The starting design is an antibody Fv modelled against a HIT family protein from Actinomycetes. It sits across a target helix and a neighbouring strand, held mainly by CDR-H2, CDR-H3 and CDR-L3. All structures are predicted, and every effect on binding is a computed judgement of the modelled interface, not a measurement.

Target: MSGRTPVTVVAETDAVLAFEHTHPSHPVHIVVMPKQHTPSLVDLGEGGDALLLKVLTVARDVAARVQEEHGAARVTANLGSYQESEHLHIHVTYGHQLESA

Starting design: VH: QVQLQQPGAELVKPGASVKLSCKASGYTSTRNAFHWVKQRPGRGLEWIGRIFLDSGLTAYNEKFKSKATLQVDKPSSTAYMQLSSLTSEDSAVYYCARHQVGSKIAFDYWGQGTTLTVSS VL: QAVVTQESALTTSPGETVTLTCRSSTGAGTTGNSVNWVQEKPDHLFTGLIGGTSNRAPGVPARFSGSLIGDKAALTITGGQTEDEAIYFCALRGTFFAVFGGGTKLTVL

Predicted starting complex, target first:
Amino acid sequence: MSGRTPVTVVAETDAVLAFEHTHPSHPVHIVVMPKQHTPSLVDLGEGGDALLLKVLTVARDVAARVQEEHGAARVTANLGSYQESEHLHIHVTYGHQLESA
Amino acid sequence: QVQLQQPGAELVKPGASVKLSCKASGYTSTRNAFHWVKQRPGRGLEWIGRIFLDSGLTAYNEKFKSKATLQVDKPSSTAYMQLSSLTSEDSAVYYCARHQVGSKIAFDYWGQGTTLTVSS
Amino acid sequence: QAVVTQESALTTSPGETVTLTCRSSTGAGTTGNSVNWVQEKPDHLFTGLIGGTSNRAPGVPARFSGSLIGDKAALTITGGQTEDEAIYFCALRGTFFAVFGGGTKLTVL
């Protein structure tokens, strides 16, 4: 989120954002990410493990809501060629992948 | 047994801010979220927002985004709502309600409400 | 923004079955979101009854049940009792929002 792609912030903490994906791959697709630049799950930058714990704590609360509402949730982090930006995104999804039926 | 303790009343002047509290007891975990709800006579209930105790993650009704700020103090299991730039439209009873994280039952336990009066 | 509509008032008698309804301004809002039912008794005594549209909270009597009927959510009280006289609110919840209905005053005569 370092200000490059405008999104509507739907939930946040001091360190973490959670929002609905603008181009969802699933019927429910929520992104949880740190506000401070964090290259990936395996390259945490200056925030280190402490920031990752904050991100995962938010993702856990979001995933619990999705599971409560829909009966299941998947939590995913992409690496390498699967990663569309050089900033950590934790994806919380539900449902069948869109346009791949 | 879960209990949510709120002060009974607050009297404040227009233009001021107030911070309302909701102290939860009767549980041993941070797996709670707290909802804040406004009630005025004849106008039913308005959802203001929700905050998770463990993560501090907030969500707001857009109507209240510039009026309310939600906070938690994890060690004391206390949720707070600050209301700013008070007007007579903010006079109401304000409730906190508990949602156990992961439960389908939101709003299972409620505080008794704080009656906020904004008067000159 | 969704408007959630409930009957303003209903009257029943002890032993009768009564159904309260709750609908968003679009039916898909009702069926696509979790519906919660809350009871308000005198002196601002609020209790959660139903969540996830049909799940009864612990300690809530079995005469209370939640369901979907068409594009509406329903709270059914089977064999209502005099202590069920109260105001009943529904709330629609998504991941980042909730919207309350206007409430139904249930009178038991």

Numbering is sequential along each chain; H: and L: mark the binder's heavy and light chains, and unprefixed residues are the target's. On the helix, H:F52 lies against D61 and R65, H:D54 pairs with R60, and H:R50 and L:R93 sit near R65. Along the strand, H:T58 bonds backbone to backbone with E12, while H:L57 and L:F96 cover A11 and its neighbours.

The first mutant combines H:F52E and H:D54N in CDR-H2, replacing the ring on D61 and R65 and the salt-bridge partner of R60. It underperforms in silico. H:E52 forms a salt bridge with R65, but H:N54 only grazes R60 and the backbone bond to E12 disappears. Either substitution could be responsible.

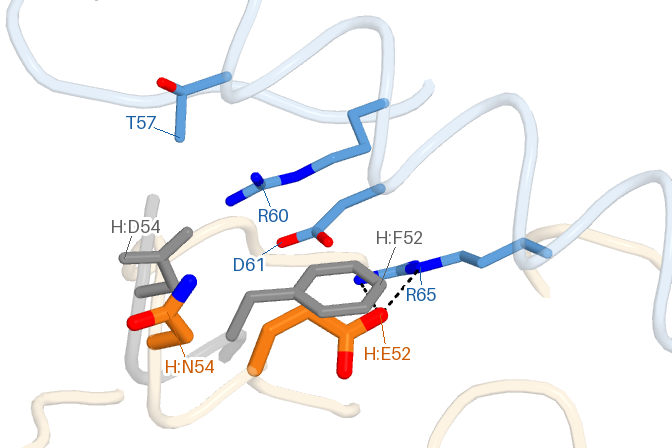
H:F52E and H:D54N with target T57, R60, D61 and R65; old side chains are gray, new ones orange and target residues blue. These views use one predicted model apiece and draw its polar contacts as dashes; the description keeps to bonds found in a majority of the models.

H:G56K adds a long, basic side chain where glycine skims E12 and T13. The result is a predicted gain, and this becomes the working design. The lysine also makes only glancing contact. Long-range attraction to E12 is possible, but the contacts do not explain the improvement.

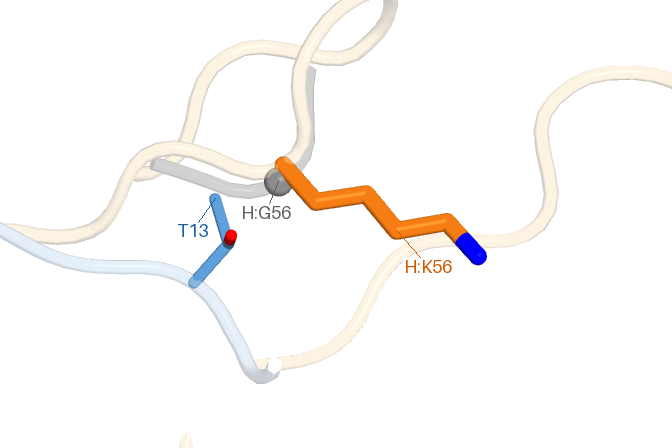
H:G56K beside target T13.

H:L57I and H:A59G alter a leucine resting on A11, E12, T13 and V58 and an alanine at the edge of V10 and A11. By the model, this mutant is far less likely to bind. The pose shifts, H:I57 keeps only A11 and V58, H:G59 has no stable contact, and the E12 backbone bond breaks. Branching near the backbone or glycine's flexibility may spoil the strand pairing.

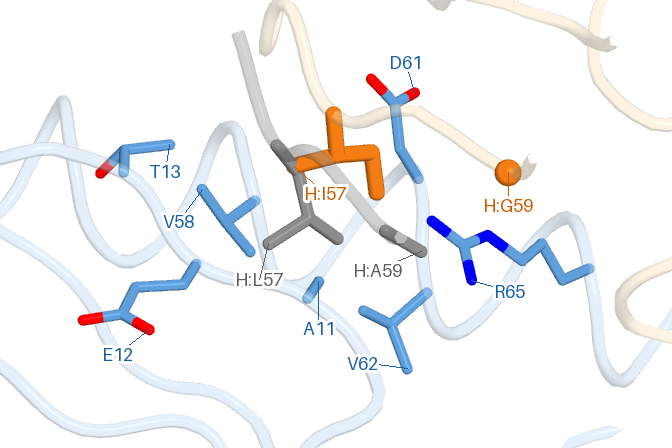
H:L57I and H:A59G with target A11, E12, T13, V58, D61, V62 and R65.

H:F52E alone exchanges the ring over D61 and R65 for an acid. The predicted loss is large. The glutamate pairs with R65 but brings its charge close to D61, and the E12 backbone bond is again absent. A salt bridge apparently cannot replace a flat aromatic face against the arginine.

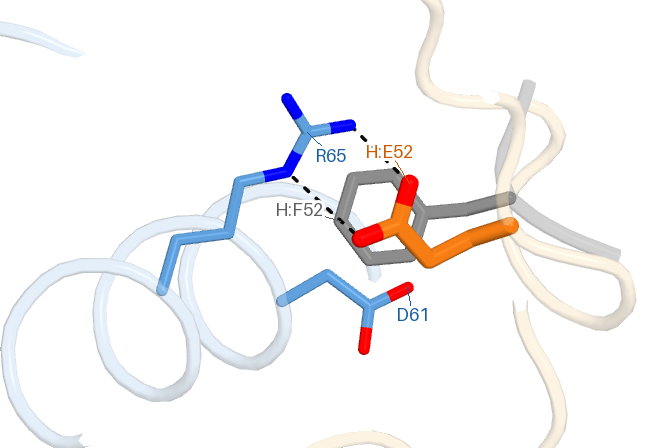
H:F52E with target D61 and R65.

In CDR-H1, H:N32Y replaces an asparagine with no lasting target contact. This mutant outperforms the working design in silico and takes its place. The tyrosine makes no stable contact either, so any benefit is presumably indirect, perhaps through loop shape.

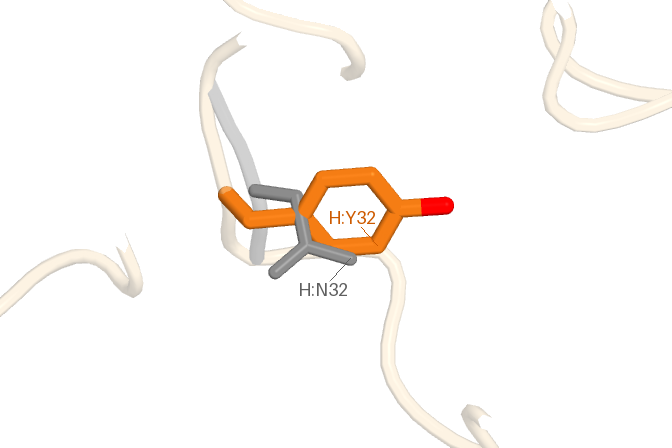
H:N32Y, with no target residue close enough to draw.

H:S103Y enlarges a CDR-H3 serine that brushes E68. It is predicted to diminish binding. The tyrosine engages E68 no more closely, while L:F96 leaves V62 and meets F19. The bulk may disturb neighbouring loops, though the contacts offer no clear cause.

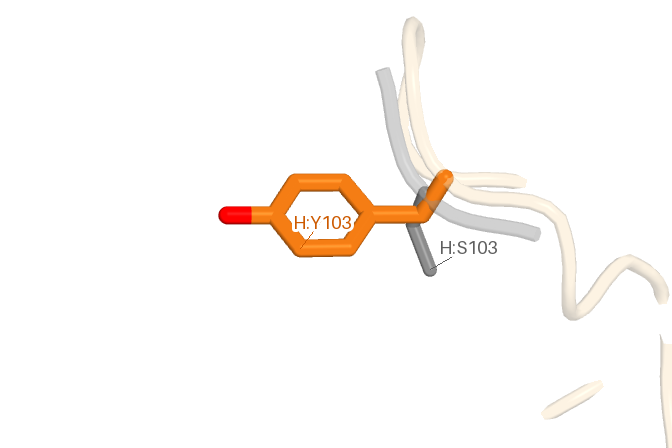
H:S103Y, with no target residue close enough to draw.

L:R93Q neutralises a CDR-L3 arginine lying near the like-charged R65. The model finds this mutant more likely to bind, and it is carried forward. The glutamine lightly touches R65 and E69, and L:T95 takes over from L:S34 in hydrogen bonding to E69. Reduced repulsion may contribute, although its importance could depend on the surrounding residues.

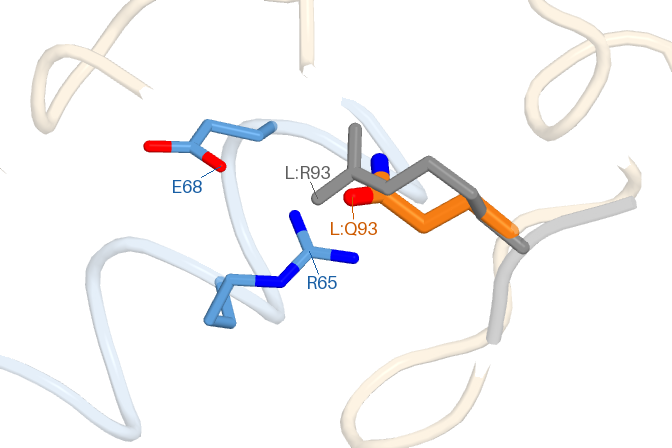
L:R93Q with target R65 and E68.

H:F52D puts a short acid in place of the ring against D61 and R65. It underperforms badly in silico. Like glutamate, aspartate pairs with R65 while sitting near the negative D61, and H:L57 slips off E12, T13 and V58. Losing the ring seems to unsettle the wider loop.

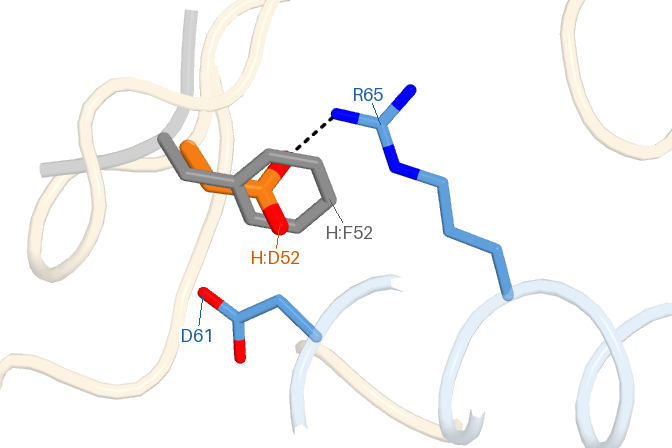
H:F52D with target D61 and R65.

H:V101T and H:K104L change CDR-H3 residues in light contact with the helix, the valine at D61, A64 and E68 and the lysine at E68. Together they give a predicted loss. H:T101 no longer reaches D61, and H:L104 rests against E68. Replacing a positive charge with a hydrocarbon beside this acid may be costly, but the substitutions are not separated.

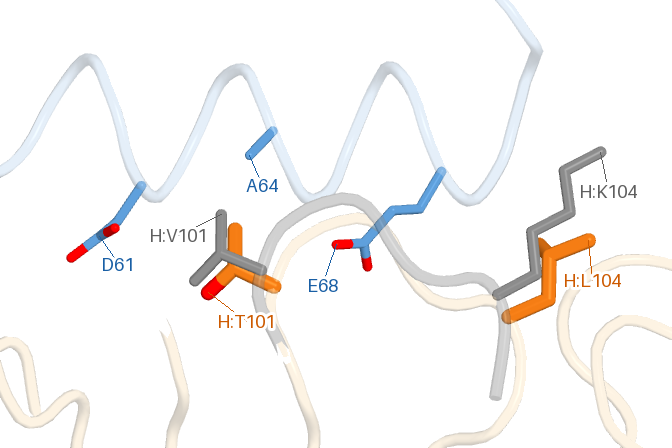
H:V101T and H:K104L with target D61, A64 and E68.

H:R50Q and H:S55N replace an arginine pressed against R65 and a serine that touches T57 and V58 and hydrogen bonds to D61. The pair is predicted to boost binding and joins the working design. H:Q50 and H:H99 now hydrogen bond to R65, L:F96 lies against it, and H:N55 keeps a bond to D61, although the H:D54 salt bridge with R60 is lost. Trading repulsion for a hydrogen bond is a plausible reason, but neither substitution can be credited alone.

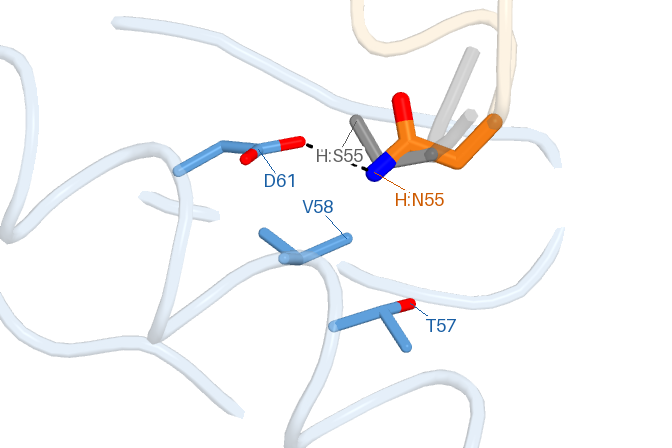
H:S55N with target T57, V58 and D61.

H:V101I slightly lengthens the side chain that skirts D61, A64 and E68. Predicted binding is essentially unchanged, and valine stays. Isoleucine makes the same faint contacts, suggesting that the extra carbon finds nothing to fill.

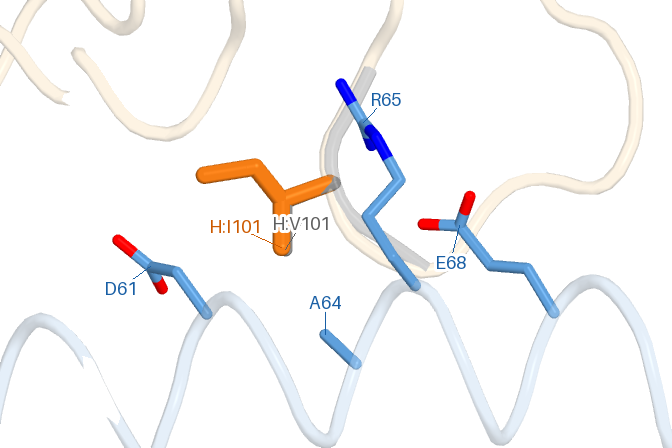
H:V101I with target D61, A64, R65 and E68.

L:G94N adds an amide where glycine grazes E69. The mutant performs about the same in silico and is not kept. Asparagine remains peripheral. L:F97 gains contact with V10 while L:T95 loses a hydrogen bond to E69, changes that may offset each other.

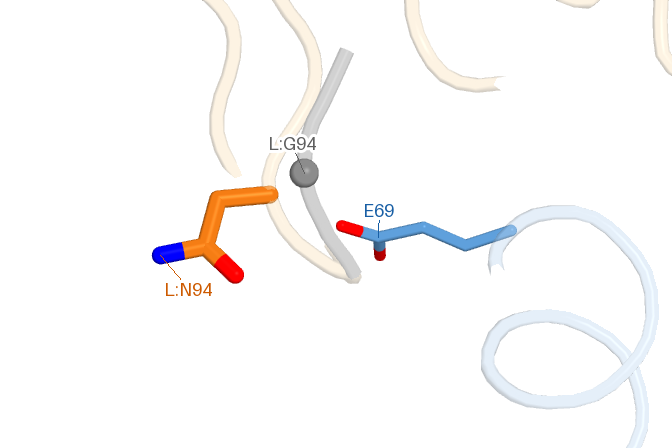
L:G94N beside target E69.

H:A33I enlarges an alanine at the edge of R65, while L:Q93R restores arginine at a position just touching E69. There is no clear predicted gain or loss, so the working design stands. H:I33 stays marginal, L:R93 again approaches R65, and H:Q50 and H:H99 lose their bonds to that residue. New bonds from L:G32 and L:S34 to E69 may compensate; arginine at L:93 is evidently tolerable in this combination.

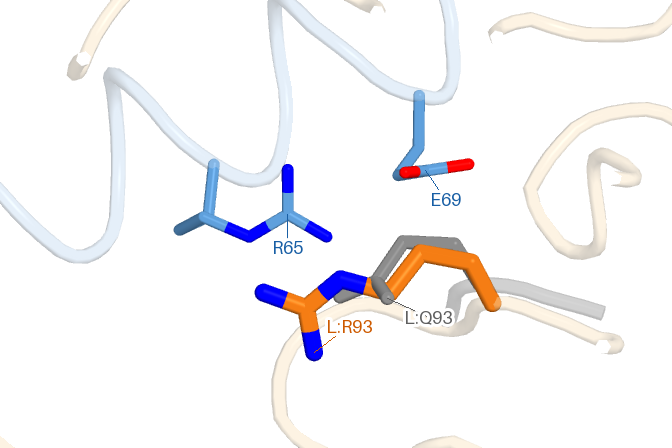
L:Q93R with target R65 and E69.

L:T95E replaces a threonine that lies against I30 and R65 and hydrogen bonds to E69. By the model, the mutant is about as likely to bind, and threonine is retained. Glutamate rests on R65, V66 and E69 and hydrogen bonds to H70, apparently exchanging one polar anchor for another.

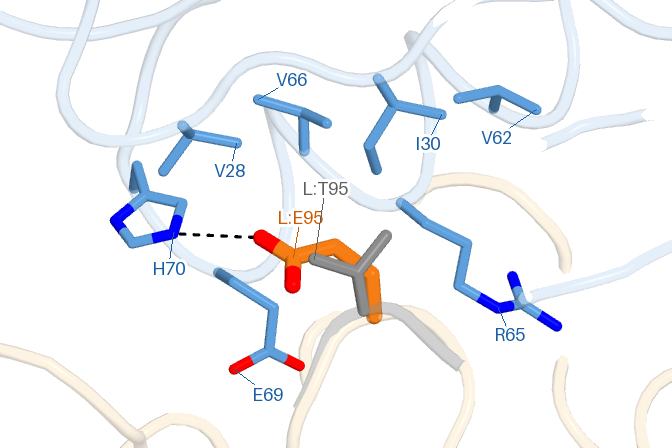
L:T95E with target V28, I30, V62, R65, V66, E69 and H70.

H:H99F and L:T95V remove polar groups from a histidine bonded to R65 and E68 and from the threonine bonded to E69. They are predicted to diminish binding sharply. Both new side chains touch R65, but those hydrogen bonds vanish, H:Q50 releases R65, and H:F52 lifts off D61 and R65. The charged helix probably needs polar partners here, though each substitution's share is unknown.

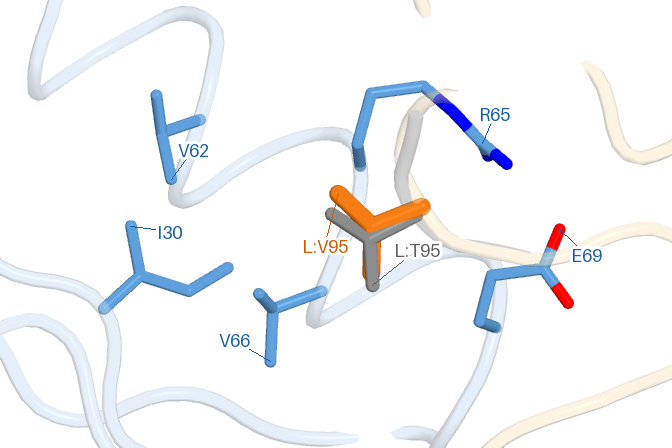
L:T95V with target I30, V62, R65, V66 and E69.

H:F52L and H:A59V replace the ring on D61 and R65 and an alanine now resting on A11. A large predicted loss follows. H:V59 still meets A11, but H:L52 reaches only D61, and L:F96 moves from R65 to I30. This fits a need for an aromatic at H:52, although valine may also contribute.

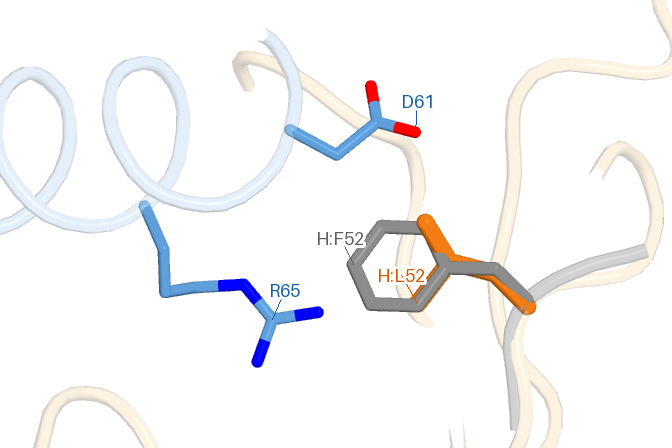
H:F52L with target D61 and R65.

The best design carries H:N32Y, H:R50Q, H:S55N, H:G56K and L:R93Q. By the model it is far more likely to bind than the start, and its interface is confidently predicted.

Final design: VH: QVQLQQPGAELVKPGASVKLSCKASGYTSTRYAFHWVKQRPGRGLEWIGQIFLDNKLTAYNEKFKSKATLQVDKPSSTAYMQLSSLTSEDSAVYYCARHQVGSKIAFDYWGQGTTLTVSS VL: QAVVTQESALTTSPGETVTLTCRSSTGAGTTGNSVNWVQEKPDHLFTGLIGGTSNRAPGVPARFSGSLIGDKAALTITGGQTEDEAIYFCALQGTFFAVFGGGTKLTVL

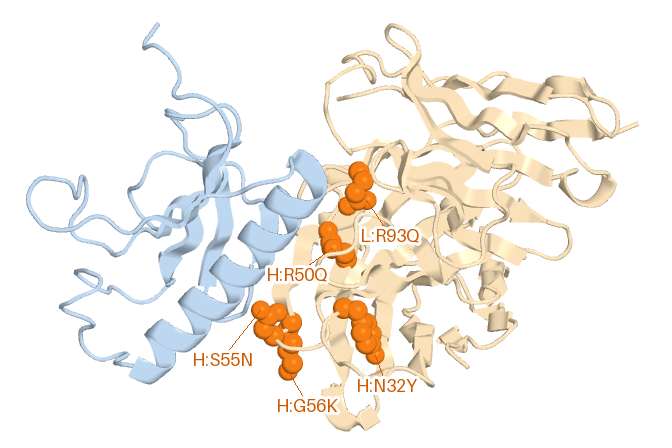
The final complex, with the target pale blue, the binder pale orange and side chains that differ from the start as orange spheres.

The predictions favor a binder that surrounds target R65 with aromatic and neutral polar side chains: phenylalanine at H:52 and L:96, glutamine at H:50 and histidine at H:99. The helix's acids suit hydrogen-bonding partners, with H:N55 at D61, H:H99 at E68 and L:T95 at E69, where glutamate reaching H70 does about as well. Along the strand, the favored arrangement keeps leucine at H:57 and alanine at H:59, with the H:T58 backbone paired to E12. H:Y32 and H:K56 help for reasons the contacts leave open, and glutamine at L:93 is preferred in at least one setting. The predictions disfavor acids at H:52 and tyrosine at H:103 and, less certainly because the evidence comes from paired substitutions, arginine at H:50 and nonpolar replacements at H:99, H:104 and L:95.